A binder for this site on the Clostridium dinitrogenase iron-molybdenum cofactor biosynthesis domain-containing protein faces a mixed surface. Aromatic and aliphatic side chains lie among charged groups and exposed backbone, so the problem is to cover nonpolar atoms without leaving polar ones deprived of both water and partners. All structures and effects on binding described here are computed predictions, not measurements.

Target sequence: MSYKVAIGTSDGKFVNQHFGKAAQFAIYEVEDKKFNLLEVRENNPACGDNGHQENAMYDSINLLLDCKIVLISMIGVGPDQVLFDKGILSYETSDSIENALQYVSSNIEGKYF

Starting minibinder, 76 residues: QNIRSNLSRKERREKRAEIKFLIFGYIPELSANGKNKEALEIIEILREQLPGNPLVERVYEFIKEEYEKQKKEEEQ

Predicted complex (target, then binder):
């Protein structure tokens, strides 16, 4: 059984983006302690320059509804709660993508997804 | 109903971190050591605290199945 992990990254090497500012998410598939990159999803959180953070938050969350885990460098309490209520877990880390995914694949029970 | 409506933003974040630890740290450790009844009791408490949460429901169904399978094997 596999599940998707979304990663806030600007360089494809490190988890380094704040959830509300990430211009893209790298989407990985995790199965049986292995992982592979599936795609990169572009994220445009600014909604016509009105600066409405709630709109940008929901736009970003809607990109990730098929994911179970979101890895980012920082996330506000609001987006974290909305993700959690949808059964999507966020984790804050500044590690390399490879190290973070190795931790997730080895330490988070994928059968719960 | 929001039992945690008086919690600060920091306290709500800490509570979610505690729940994540229970689900992915403590419950899997209990289950890996054959303590599925104990794991089930914990996830049932979480279900009462977080009714309808999709992750909590998925964990509950998985642990309940493991508990029932373990009981059946012990009876044979």
């Amino acid at each position: 059984m596999s599940y998707k992990v979304a990663i806030g990254t600007s360089d494809g090497k490190f988890v380094n983006q704040h959830f509300g500012k990430a211009a893209q998410f790298a989407i990985y598939e995790v199965e049986d302690k292995k992982f592979n990159l599936l795609e990169v999803r572009e994220n445009n959180p600014a909604c016509g320059d009105n600066g409405h953070q709630e709109n940008a938050m929901y736009d970003s969350i809607n990109l990730l509804l098929d994911c179970k885990i979101v890895l980012i460098s920082m996330i506000g309490v609001g987006p974290d709660q909305v993700l959690f209520d949808k059964g999507i877990l966020s984790y804050e880390t500044s590690d390399s993508i490879e190290n973070a995914l190795q931790y997730v694949s080895s330490n988070i029970e994928g059968k719960y997804f | 109903q929001n039992i945690r409506s008086n919690l600060s933003r920091k306290e709500r974040r800490e509570k979610r971190a505690e729940i994540k630890f229970l689900i992915f740290g403590y419950i899997p450790e209990l289950s890996a050591n054959g303590k599925n009844k104990e794991a089930l009791e914990i996830i049932e408490i979480l279900r009462e605290q977080l009714p309808g949460n999709p992750l909590v429901e998925r964990v509950y169904e998985f642990i309940k199945e493991e508990y029932e399978k373990q009981k059946k094997e012990e009876e044979q």

Each design is made from and compared with the reference, the best sequence so far. Target residues are labelled as such; all others belong to the binder.

## Design 1: R58S

R58S, in helix 3, is predicted to diminish binding. Although near the like-charged target K68, arginine hydrogen-bonds to the backbone of target Y112 and rests against target F113. Serine keeps neither interaction, suggesting that arginine's reach outweighs any repulsion.

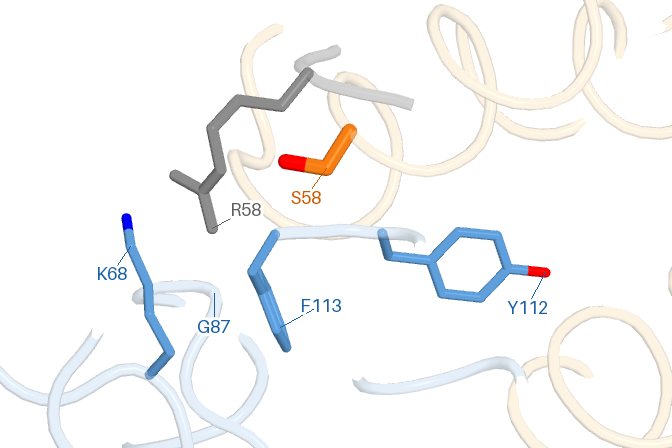
R58S beside target K68, Y112 and F113, with the old side chain gray, the new one orange and target residues blue. Only one of the repeated predictions is pictured each time, with dashes for its possible hydrogen bonds; the discussion ignores those that don't recur across predictions.

## Design 2: V59L, I63F

V59L and I63F leave predicted binding about the same and are not kept. Both new helix 3 side chains contact target Y112, which I63 only grazed. I23 loses its contact with that residue, possibly offsetting the gain.

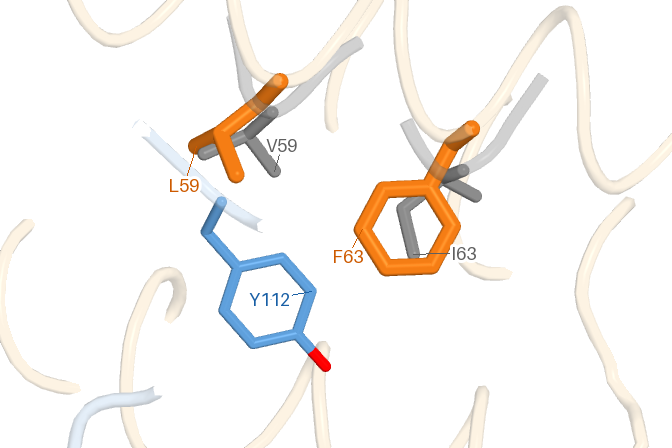
V59L and I63F beside target Y112.

## Design 3: I23L

With I23L, the design is expected to be a stronger binder and becomes the reference. This helix 1 side chain switches from target Y112 to target F84, which L55 now also contacts. Moving the branch point probably improves the nonpolar fit around that ring.

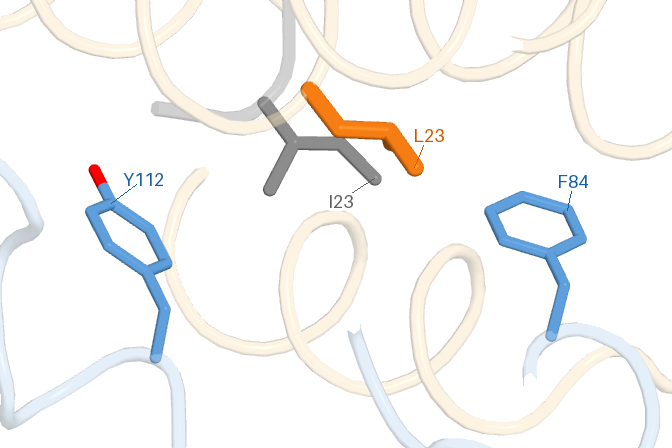
I23L with target F84 and Y112.

## Design 4: R16W

R16W is predicted to diminish binding greatly. Tryptophan at this helix 1 position still lies against target D80, Q81 and F84, but the salt bridge to target D80 becomes a hydrogen bond and the bond to target Q81 disappears. I19 and L50 lose contact with target F84, suggesting that the bulky ring disturbs its neighbours.

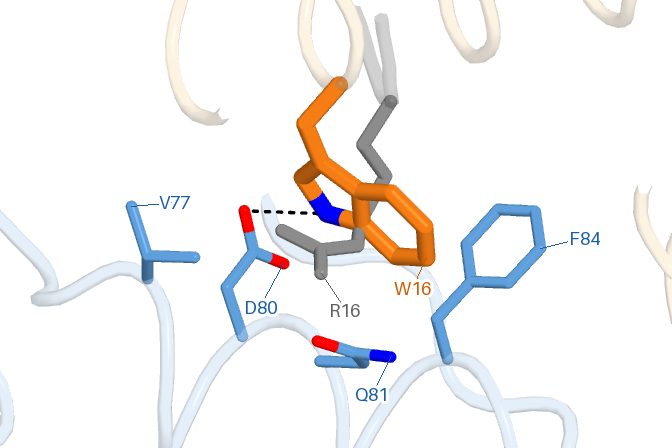
R16W beside target D80, Q81 and F84.

## Design 5: R13M, R16Y, P28L

Combining R13M, R16Y and P28L in helix 1 is expected to give a much weaker binder. The arginines formed salt bridges with target E92 and D80, respectively, and the proline touched target Y112. The variant cannot be placed reliably on the target, so its contacts are unknown.

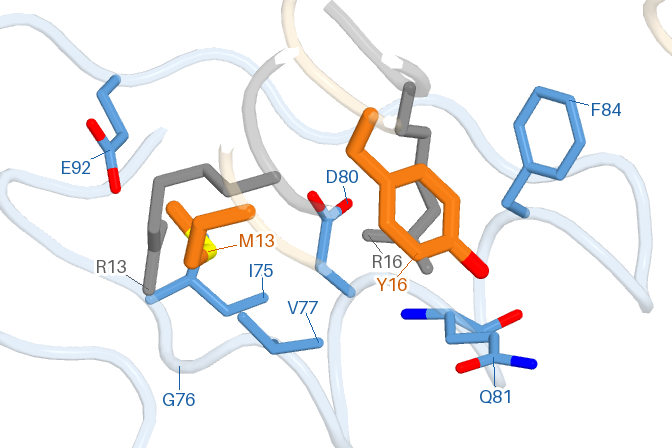
R16Y and R13M with target I75, V77, D80, Q81, F84 and E92.

## Design 6: R16Q, V59I

R16Q with V59I is predicted to boost binding, and both are carried forward. Glutamine retains contact only with target F84, while I59, like valine, sits against target Y112. R12 gains a hydrogen bond to target Q81, and F62 reaches target E109. The salt bridge from position 16 thus appears dispensable, though neither mutation can be credited alone.

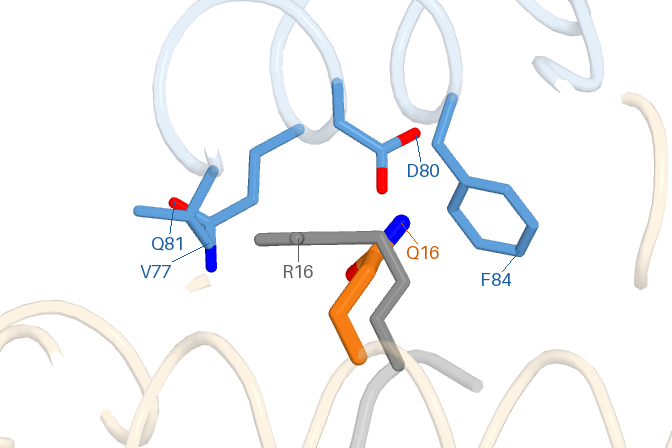
R16Q beside target D80, Q81 and F84.

## Design 7: Q1D, L23A

The Q1D, L23A design is expected to be a weaker binder. Position 1 has no stable target contact in either form. Alanine lacks leucine's reach to target F84, making L23A the likelier cause.

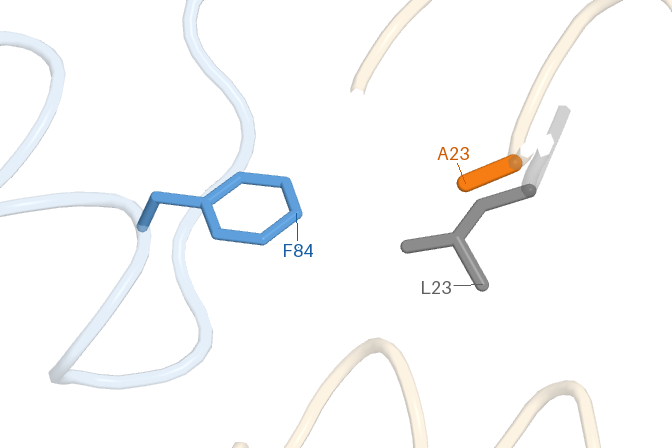
L23A beside target F84.

## Design 8: R4L, R9I, Q16L

Together, R4L, R9I and Q16L are predicted to boost binding, and all three enter the reference. L4, in the N-terminal loop, gains contact with target Q81, while position 9 still only brushes target V77. L16 extends glutamine's contact with target F84 to target D80 and Q81, and L50 returns to target F84. Broader nonpolar coverage of this target helix may explain the joint gain.

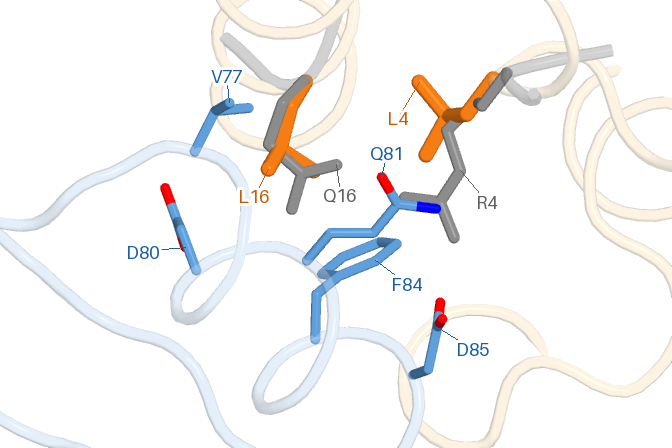
Q16L and R4L with target D80, Q81 and F84.

## Design 9: L16R, R58K

L16R plus R58K is expected to make a much weaker binder. R16 restores its bonds to target D80 and Q81, but L4 and R12 lose their interactions with the latter. K58 keeps target F113 but drops the backbone hydrogen bond to target Y112. The recovered salt bridge apparently cannot compensate.

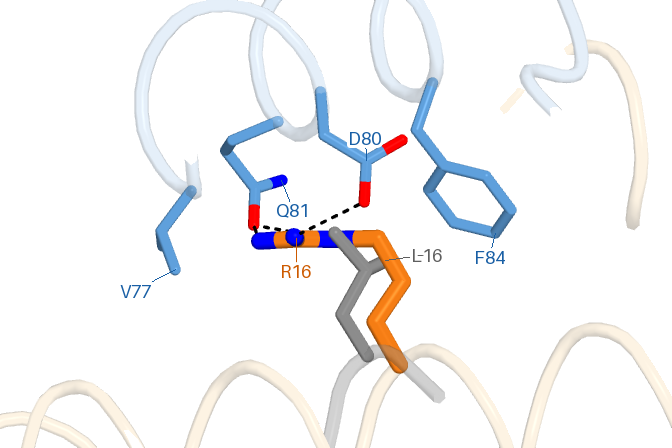
L16R beside target D80, Q81 and F84.

## Design 10: L23Q, R58S

L23Q and R58S are predicted to diminish binding sharply. Polar glutamine scarcely meets target F84, which leucine covered. Serine here keeps the backbone hydrogen bond to target Y112 but loses arginine's packing against target Y112 and F113. Poorer coverage of the aromatic residues is a plausible cause.

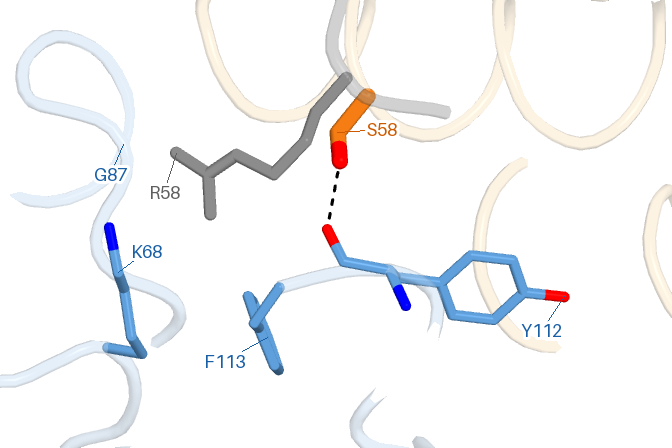
R58S beside target K68, Y112 and F113.

## Design 11: R13P, I19W, F62N

A weaker binder is expected from R13P, I19W and F62N. Positions 13 and 19 keep their partners, target V77 and F84, though proline may strain helix 1. In helix 3, N62 gains a backbone hydrogen bond to target K111 but loses target E109. L4 and R12 also release target Q81, so several causes are possible.

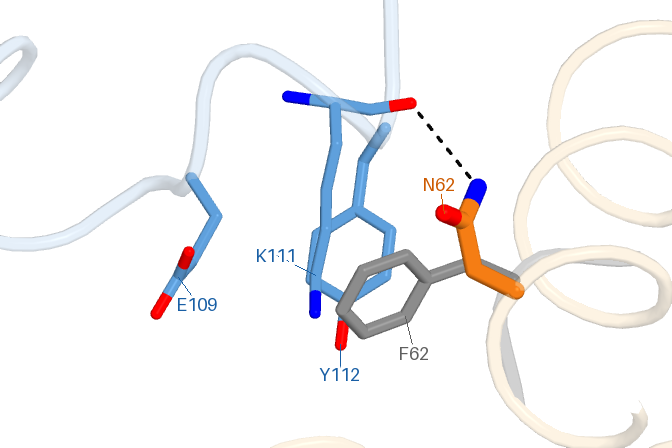
F62N with target E109, K111 and Y112.

## Design 12: L16F, L55K, R58I

L16F, L55K and R58I are predicted to diminish binding greatly, and no dependable bound arrangement emerges. L55, in helix 3, lay against target F84, G87 and F113, a setting probably unsuited to lysine's charge. Isoleucine cannot supply arginine's side-chain hydrogen bond, and phenylalanine may crowd position 16.

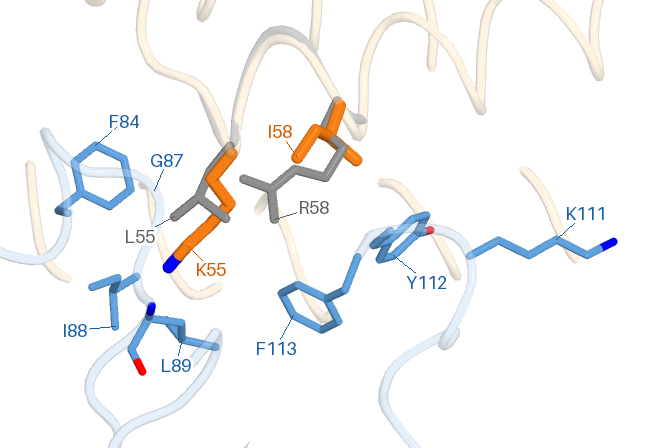
L55K and R58I, overlaid on the reference's pose, with target F84, G87, Y112 and F113.

## Design 13: R12Q

R12Q is expected to yield a weaker binder. From helix 1, arginine lies along target V77 and hydrogen-bonds to target Q81. The shorter glutamine loses the bond and only skims the valine, while L16 loses target Q81. Reach seems to matter here as well as polarity.

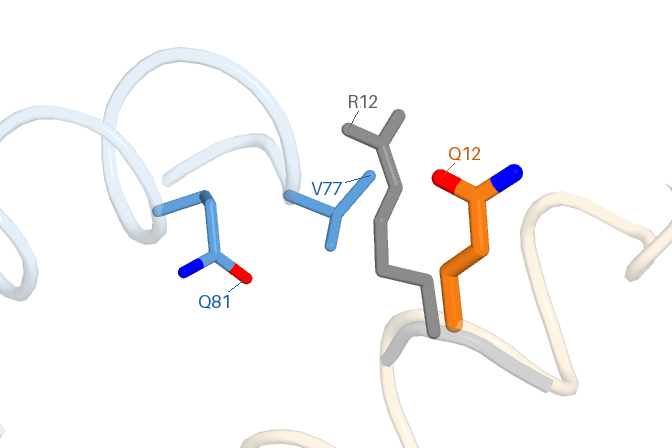
R12Q with target V77 and Q81.

## Design 14: Q70E

Predicted binding is essentially unchanged by Q70E, which is not retained. Neither side chain at this helix 3 position steadily touches the target, consistent with the added charge having little effect.

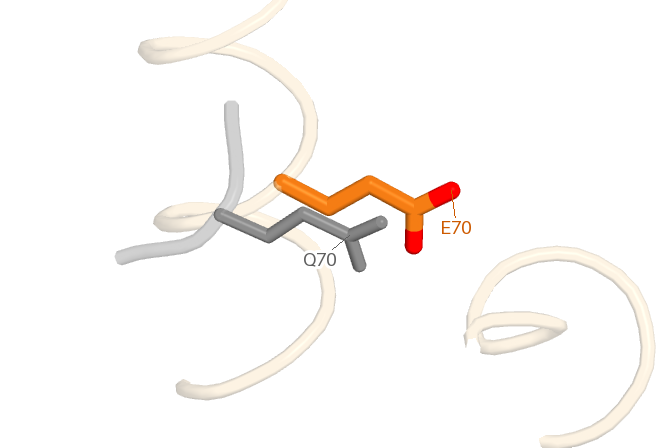
Q70E, with no target residue close enough to show.

## Design 15: L55Q, R58K

With L55Q and R58K, the design is expected to be a much weaker binder. Q55 keeps target G87 but loses target F84 and F113. K58 stays near target K68 while giving up target Y112 and F113, so it probably bears the repulsion without arginine's compensating contacts.

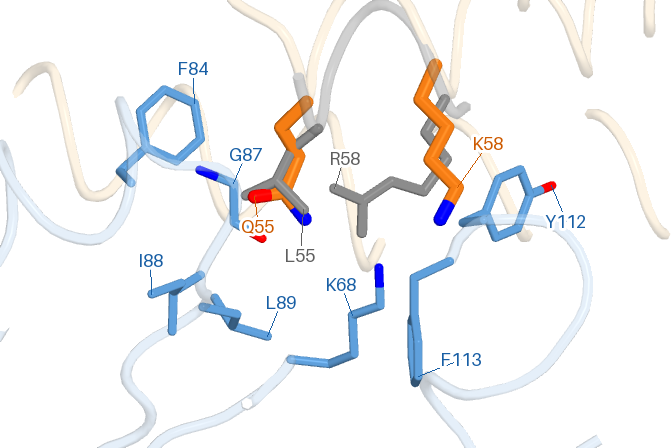
L55Q and R58K with target K68, F84, G87, Y112 and F113.

## Design 16: R13F, P54V

R13F and P54V are predicted to diminish binding. F13 still meets target V77, and V54, at the start of helix 3, still meets target G87, so their own contacts do not explain the result. The cost may be indirect: L50 leaves target F84, and R58 loses its hydrogen bond to target Y112.

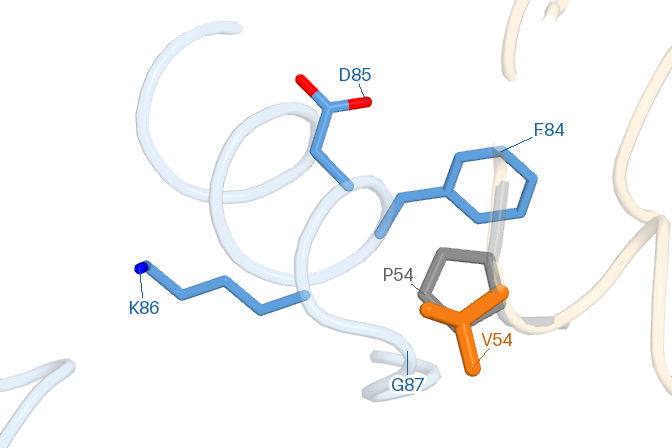
P54V beside target F84, D85, K86 and G87.

## Design 17: I9R, L23F, N53D

A much weaker binder is expected with I9R, L23F and N53D. R9 contacts target V77 more fully, but position 23 shifts from target F84 to target L89. Loop residue 53 loses its hydrogen bond to the backbone of target F84, probably because aspartate lacks asparagine's amide donor.

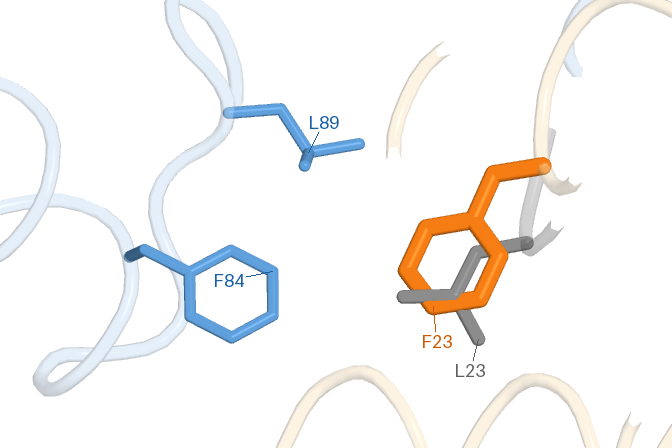
L23F with target F84 and L89.

## Design 18: R12H, F24Y, P28I

R12H, F24Y and P28I, all in helix 1, are predicted to diminish binding severely. Previously, R12 bonded to target Q81, F24 nestled among target L89, I108 and Y112, and P28 touched target Y112. A hydroxyl might suit the largely nonpolar setting of position 24 poorly, but the variant's placement is too uncertain to tell.

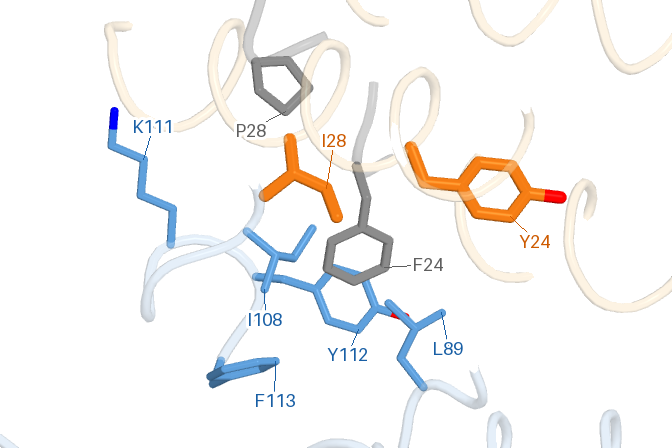
F24Y and P28I with target L89, I108 and Y112.

## Design 19: I9V, L16Q

The I9V, L16Q design is expected to be a much weaker binder. Position 9 remains marginal to target V77. Glutamine keeps target Q81 but loses target D80 and F84, and R58 loses its backbone hydrogen bond to target Y112. The contacts point to L16Q, although it is not tested alone.

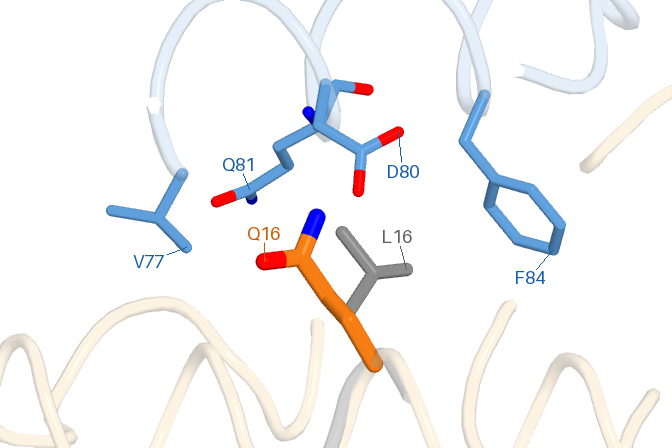
L16Q beside target D80, Q81 and F84.

## What the predictions favor

Design 8 ranks best overall. It differs from the start by R4L, R9I, R16L, I23L and V59I, and is expected to be a much stronger binder.

Final sequence: QNILSNLSIKERREKLAEIKFLLFGYIPELSANGKNKEALEIIEILREQLPGNPLVERIYEFIKEEYEKQKKEEEQ

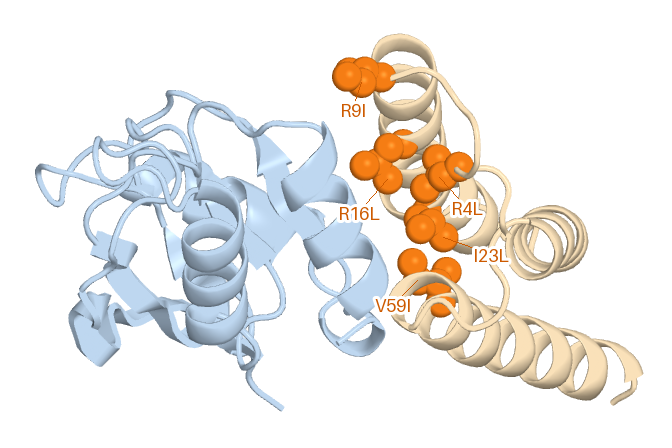
The final complex, with the target pale blue, the binder pale orange and side chains that differ from the start as orange spheres.

The predictions favor close nonpolar coverage of the target's aromatic residues. L16, I19, L23, L50 and L55 surround target F84, while F24, P28, I59 and F62 gather around target Y112, and L55 and R58 cover target F113. Leucine is the favored side chain at positions 16, 23 and 55, although only at 23 does a single mutation isolate its benefit.

Around this core, the predictions favor arginine at position 12, reaching target Q81, and at position 58, reaching the backbone of target Y112; single mutations support both. The modelled interface also uses the amide of N53 to bond to the backbone of target F84, and K20, never varied, to pair with target D80 and S90.

The changes to avoid are shortening either arginine and placing tryptophan at 16. On the less direct evidence of combined mutations, the predictions also disfavor other aromatic rings at 16, small, polar or aromatic replacements at 23, polar or charged side chains at 55, and loss of the hydrogen-bond donor at 53.